# Designing a minibinder against a bacterial DUF3037 domain-containing protein

The surface covered by the binder, on a bacterial DUF3037 domain-containing protein, consisted mainly of β-strands and the adjoining N-terminal loop. The 85-residue minibinder faced it with helix 3, helix 4 and the loop between them. All structures and binding effects described here were predicted by computation, and none was measured in the laboratory.

Target sequence: MTGLSPFSYALVRVVPRIERGECVNVGVLLFCKSRDFLALGVRIDDARLAAFSPGLDLGAVRAALAGWAGTCAGDGPAEGKSLGERFGWLTAPRSTIVQPGPTHLGLTGDPEAELARLVELLVG

Starting binder sequence: MEKQIREIIELLKKANEPLAEKMIEKANEILKNIKKMSREELQEAIIDLVYYYQDNLRPDLMSEEKQKLYQQIGKKLIKIIEELD

Each trial made one or more replacements in the best design so far and was compared with that design. Residues belong to the binder unless labelled as the target's.

## The connecting loop and its flanking helices

Owing to I47L/P59Q/D60L/K75I, the predicted complex weakened greatly in trial 1. I47 had rested against target T2, L4 and L107, and P59 against target H104. The variant could not be placed reliably, so its contacts were unknown and no single replacement could be blamed.

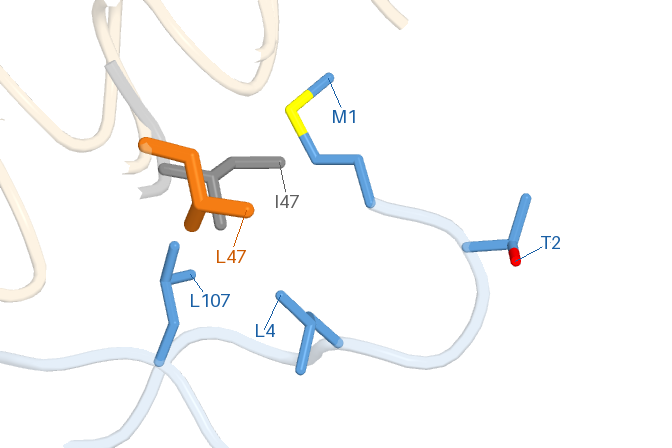
I47L is shown near target M1, T2, L4 and L107, with the old side chain gray, the new one orange and target residues blue. These views use one predicted model apiece and draw its polar contacts as dashes; the text counts only contacts that most of the models share.

With R58M swapped in for trial 2, the design ended up a far weaker predicted binder. Loop residue R58 had made no persistent target contact, yet the variant had no dependable binding arrangement. The contacts did not explain this loss.

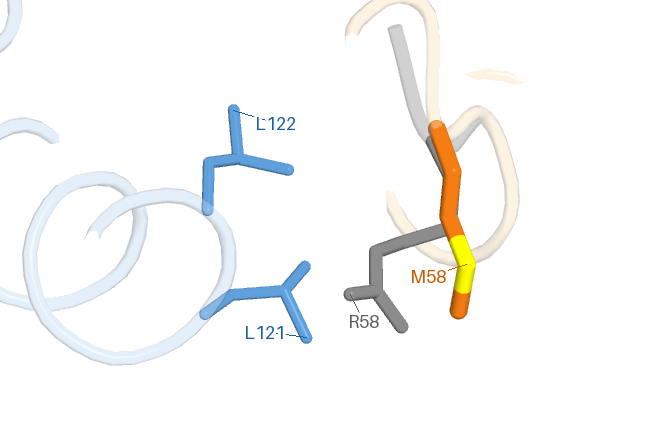
R58M is shown near target L121 and L122, with the variant superimposed on the earlier pose.

The Y51W/Q67Y variant of trial 3 was modelled as a much weaker binder than the starting design. W51 in helix 3 settled against target L4, which tyrosine had only grazed, while Y67 in helix 4 kept the contact with target P102. Q43 and I47 both left target T2, suggesting that the larger rings disturbed the fit.

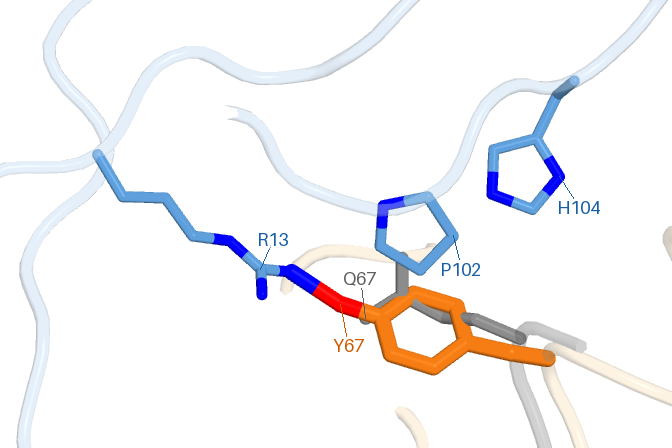
Q67Y is shown with target R13, P102 and H104.

## Helix 4 and the loop against the target strands

With G74I included, the binder in trial 4 was predicted to outbind the starting design. Glycine in helix 4 had scarcely reached target L105, whereas isoleucine packed against it, plausibly burying more nonpolar surface. Y51 also gained target L107, although contacts with target T2 and P6 were lost. G74I was carried forward.

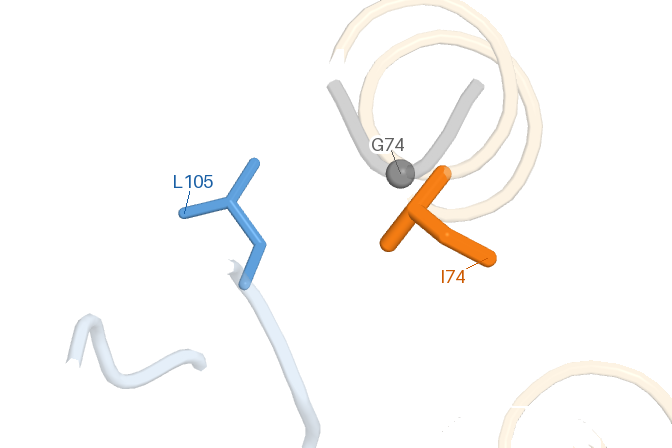
G74I is shown with target L105.

In trial 5, the Q71H variant's computed affinity seemed about the same as that of the best design so far. In helix 4, Q71 had hydrogen-bonded to the backbone of target T103; histidine gave up that bond but lay against target T103, H104 and L105. I78 regained target P6, while D55 lost a salt bridge to target R117. These changes may have cancelled out, and Q71H was not kept.

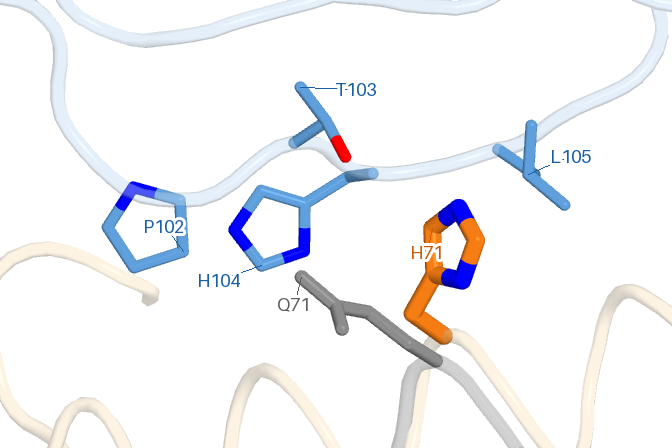
Q71H is shown with target P102, T103, H104 and L105.

Against the best design so far, A20S/D48N/Y53L/L57G likely lost on predicted binding in trial 6. Positions 20 and 48 had no lasting target contact in either form. L57G removed loop packing against target H104, and Y53L removed a marginal contact with target H104 and L105. Uncovering that histidine was a plausible cause, though not an isolated one.

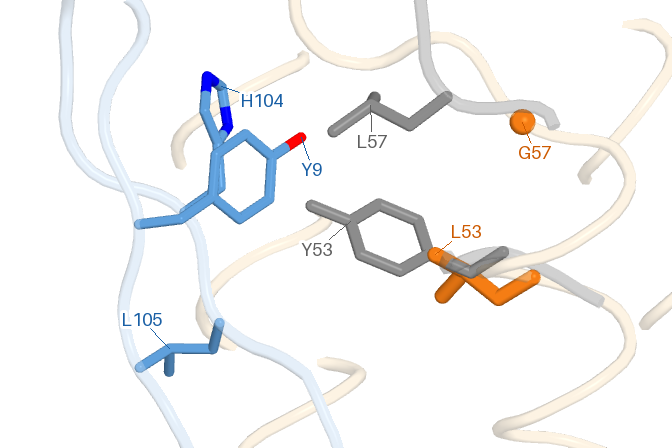
L57G and Y53L are shown with target Y9, H104 and L105.

After D60T in trial 7, the modelled complex stayed about as stable as before. The loop aspartate had only brushed target L11, N25 and L122, whereas threonine hydrogen-bonded to target N25. The new bond brought no evident benefit, and D60 was retained.

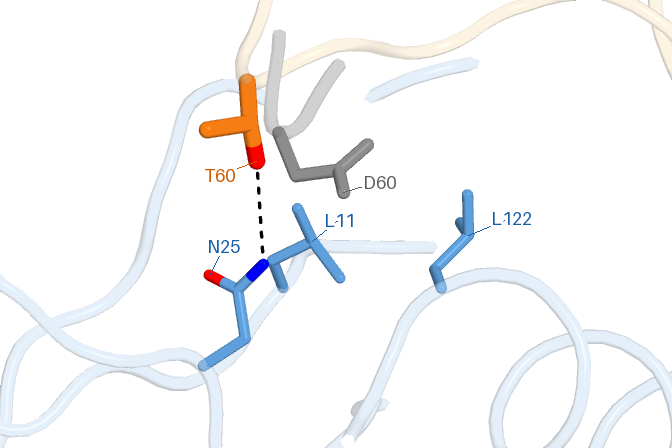
D60T is shown with target L11, N25 and L122.

Swapping in Q67N/Q71H in trial 8 gave a stronger predicted binder. The shorter N67 preserved glutamine's packing on target P102 and H104 and its hydrogen bond to the latter, while H71 traded target T103 for target H104 and L105. Y53, Q54 and D60 gained hydrogen bonds to target H104, E114 and N25, respectively. Because Q71H alone had been neutral, the gain probably required Q67N, by itself or in concert with H71. Both were carried forward.

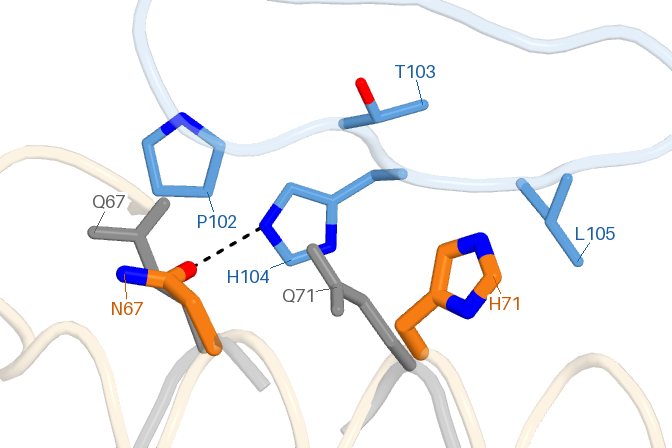
Q67N and Q71H are shown with target P102, T103, H104 and L105.

## Helix 3 and the region around target L107

The Y51M/N67Q/E82R/D85Q variant of trial 9 was a weaker predicted binder than the best design so far. Y51 had packed against target L4 and L107, but methionine only skimmed the latter. The C-terminal Q85 lost aspartate's hydrogen bond to the backbone of target M1. Q67 kept asparagine's contacts and position 82 remained peripheral, although Y53 lost its bond to target H104. The cost could not be assigned to one replacement.

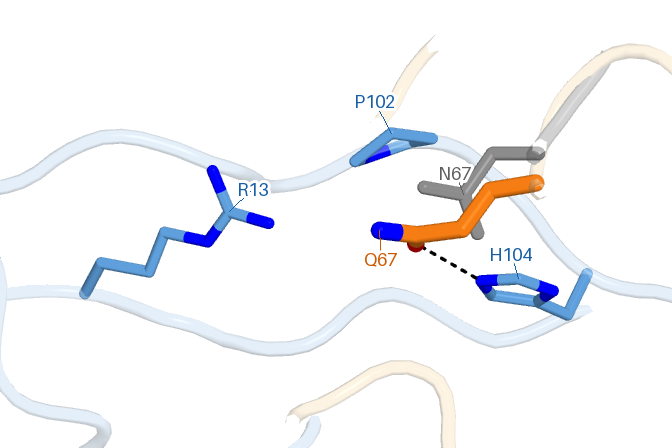
N67Q is shown with target R13, P102 and H104.

When it carried E17N/Y51R/I74G/L77M, the binder in trial 10 was expected to outbind the best design so far. The contacts explained this poorly: R51 only grazed target L4, the restored G74 surrendered the packing on target L105, and positions 17 and 77 made no stable contact before or after. However, I47 gained target L107, R58 gained target L121 and P59 gained target Y9, so the binder may have seated better overall. All four replacements were carried forward, undoing G74I.

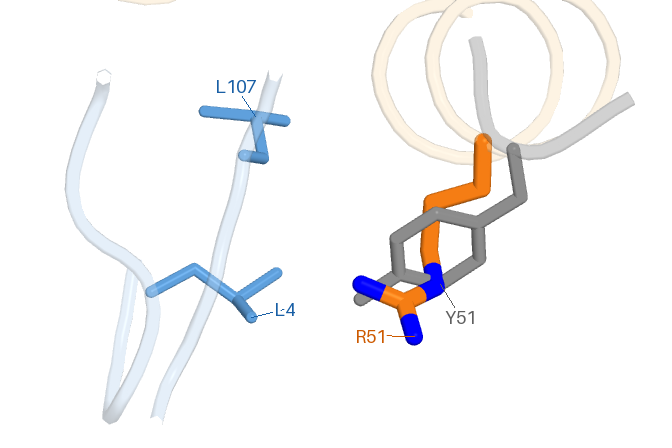
Y51R is shown with target L4 and L107.

In trial 11, the Q54I variant's computed affinity appeared lower than that of the best design so far. Isoleucine in helix 3 still lay against target G106, but its side chain could not reproduce glutamine's hydrogen bond to the backbone of target L107. That loss probably outweighed gains elsewhere, including a salt bridge from D55 to target R117.

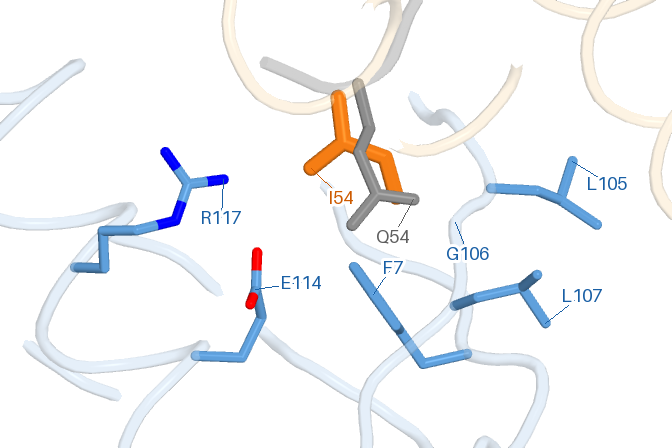
Q54I is shown with target F7, L105, G106, L107, E114 and R117.

Against the best design so far, Q54M/R58Y/K75R/I78A likely lost heavily on predicted binding in trial 12. It replaced the backbone-bonding Q54 along with residues that packed against target L121 (R58), target L105 (K75) and target P6, L105 and L107 (I78). No trustworthy complex emerged to show which mattered most.

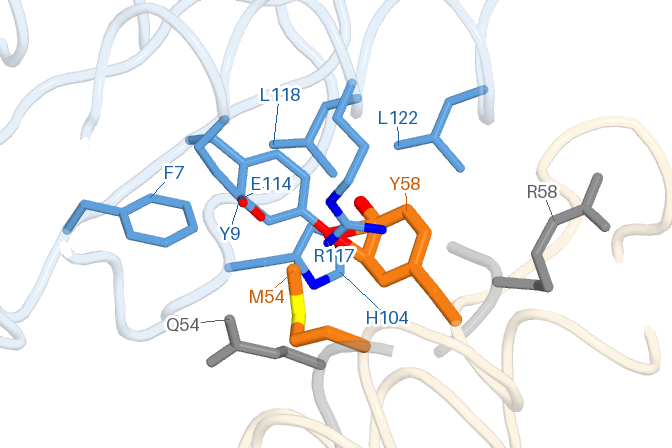
Q54M and R58Y are shown with target F7, Y9, H104, E114, R117, L118 and L122.

Owing to R51W/D60F/Y70L/I78Y, the predicted complex weakened sharply in trial 13, and the binder's placement became uncertain. Of the original residues, only I78 in helix 4 had been firmly engaged. Tyrosine may have been too bulky for its nonpolar site, although the other replacements could also have contributed.

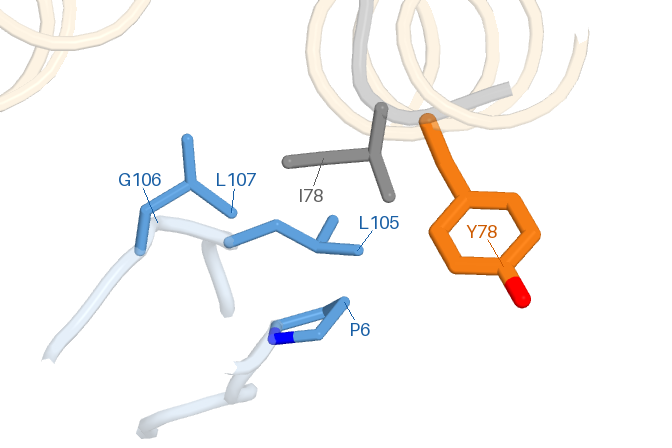
I78Y is shown near target P6, L105, G106 and L107, with the variant superimposed on the earlier pose.

## The residues surrounding target H104

With Y53L/R58K/P59V/Y70W swapped in for trial 14, the design ended up a much weaker binder in the model. P59 had nestled among target Y9, P102, H104 and L122, and R58 against target L121, while both tyrosines had lightly touched target H104. Losing proline's rigid ring may have unsettled the loop, but the new contacts could not be modelled reliably.

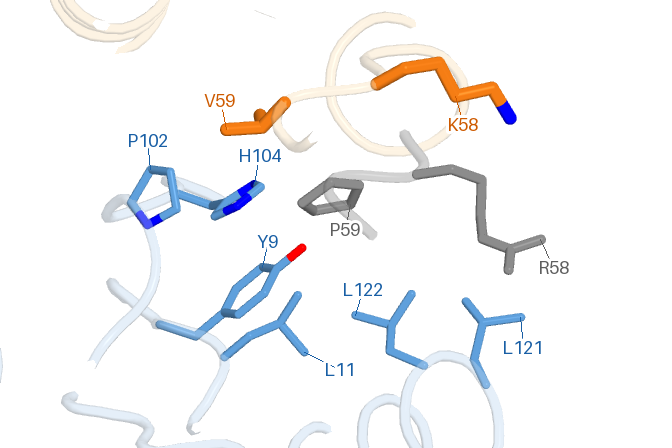
P59V and R58K are shown with target Y9, L11, P102, H104, L121 and L122.

The R58Q/P59L variant of trial 15 was a far weaker predicted binder than the best design so far. Q58 exchanged target L121 for target L122 and hydrogen-bonded to target H104, but L59 kept none of proline's contacts, and N67 lost its hold on target H104. Both replacements remained suspect, since changing R58 alone had already been costly.

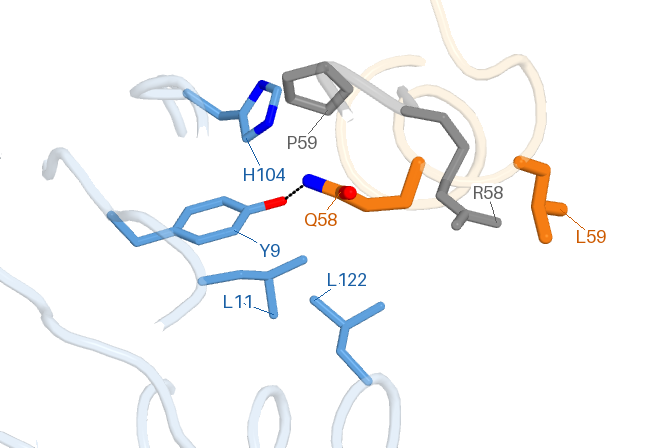
P59L and R58Q are shown near target Y9, L11, H104 and L122, with the old binder superimposed on the new pose.

With N67H/Y70V included, the binder in trial 16 was predicted to fall far short of the best design so far. H67 still touched target H104 but lacked asparagine's hydrogen bond and its packing on target P102, while V70 lost tyrosine's slight contact. The binder shifted, gaining contacts with target M1 and T2 as L57 left target H104 and P59 left target Y9. This part of helix 4 therefore seemed to help position the loop.

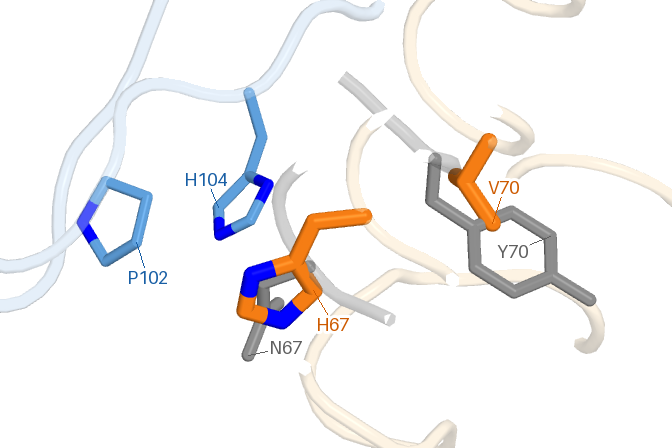
N67H and Y70V are shown with target P102 and H104.

In trial 17, the D48N/L57G/N67Q/D85Q variant's computed affinity seemed far lower than that of the best design so far. L57 and N67 had both engaged target H104, and D85 had bonded to the backbone of target M1; D48 had no regular partner. Several supports may have weakened together, but no credible bound structure was obtained to confirm this.

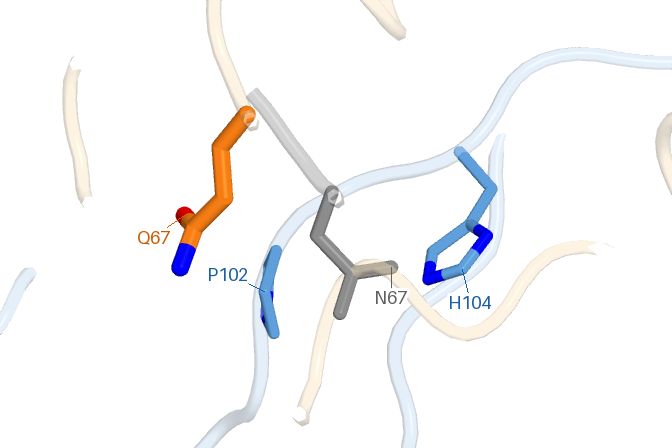
N67Q is shown with target P102 and H104.

Against the best design so far, L57H likely lost by a wide margin on predicted binding in trial 18. Histidine packed against target H104 as leucine had, and P59 gained target L11, but the hydrogen bond from N67 to target H104 disappeared. A polar ring in place of leucine may have disturbed that neighbouring interaction.

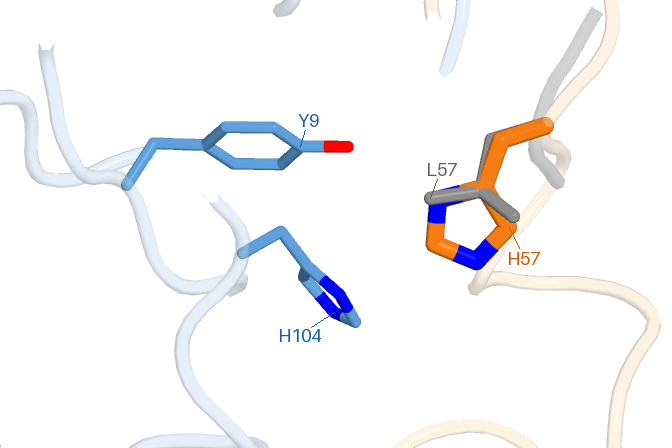
L57H is shown with target Y9 and H104.

## The whole interface

The best design overall came from trial 10 and differed from the start by E17N/Y51R/Q67N/Q71H/L77M. It was predicted to bind far better than the starting design, and its interface was modelled with confidence.

Final binder sequence: MEKQIREIIELLKKANNPLAEKMIEKANEILKNIKKMSREELQEAIIDLVRYYQDNLRPDLMSEEKNKLYHQIGKKMIKIIEELD

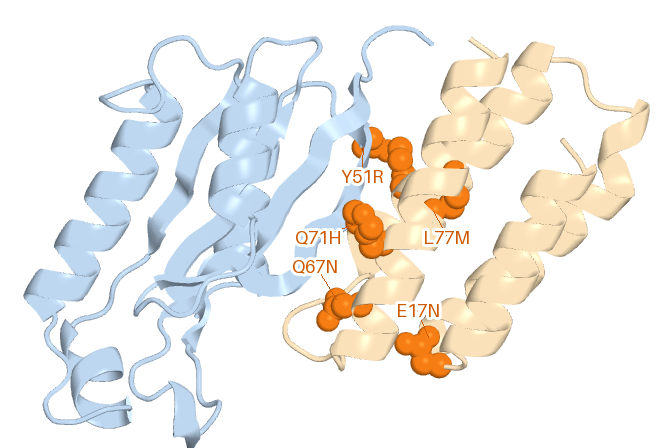
The whole final complex is shown with the target pale blue, the binder pale orange and side chains that differ from the start as orange spheres.

The predictions favored a binder that followed the target strand from P102 to L107, combining nonpolar packing with well-placed hydrogen bonds. Around target H104, they favored leucine at 57, proline at 59 and the short amide of N67, with arginine at 58 reaching target L121. Polar side chains at Q54, H71 and D85 bonded to the backbone of target L107, T103 and M1, respectively. Aliphatic I47, V50 and I78, together with K75, covered the nonpolar patch of target P6, L105 and L107, while I81 lay against target M1.

Single replacements argued against histidine at 57, methionine at 58 and isoleucine in place of the hydrogen-bonding Q54. Combined replacements argued, less directly, against removing P59, putting glycine at 57 or an aromatic ring at 67, and greatly changing the size of I78. Isoleucine at 74 helped in one background but was absent from the best design, and added contacts did not by themselves ensure stronger predicted binding.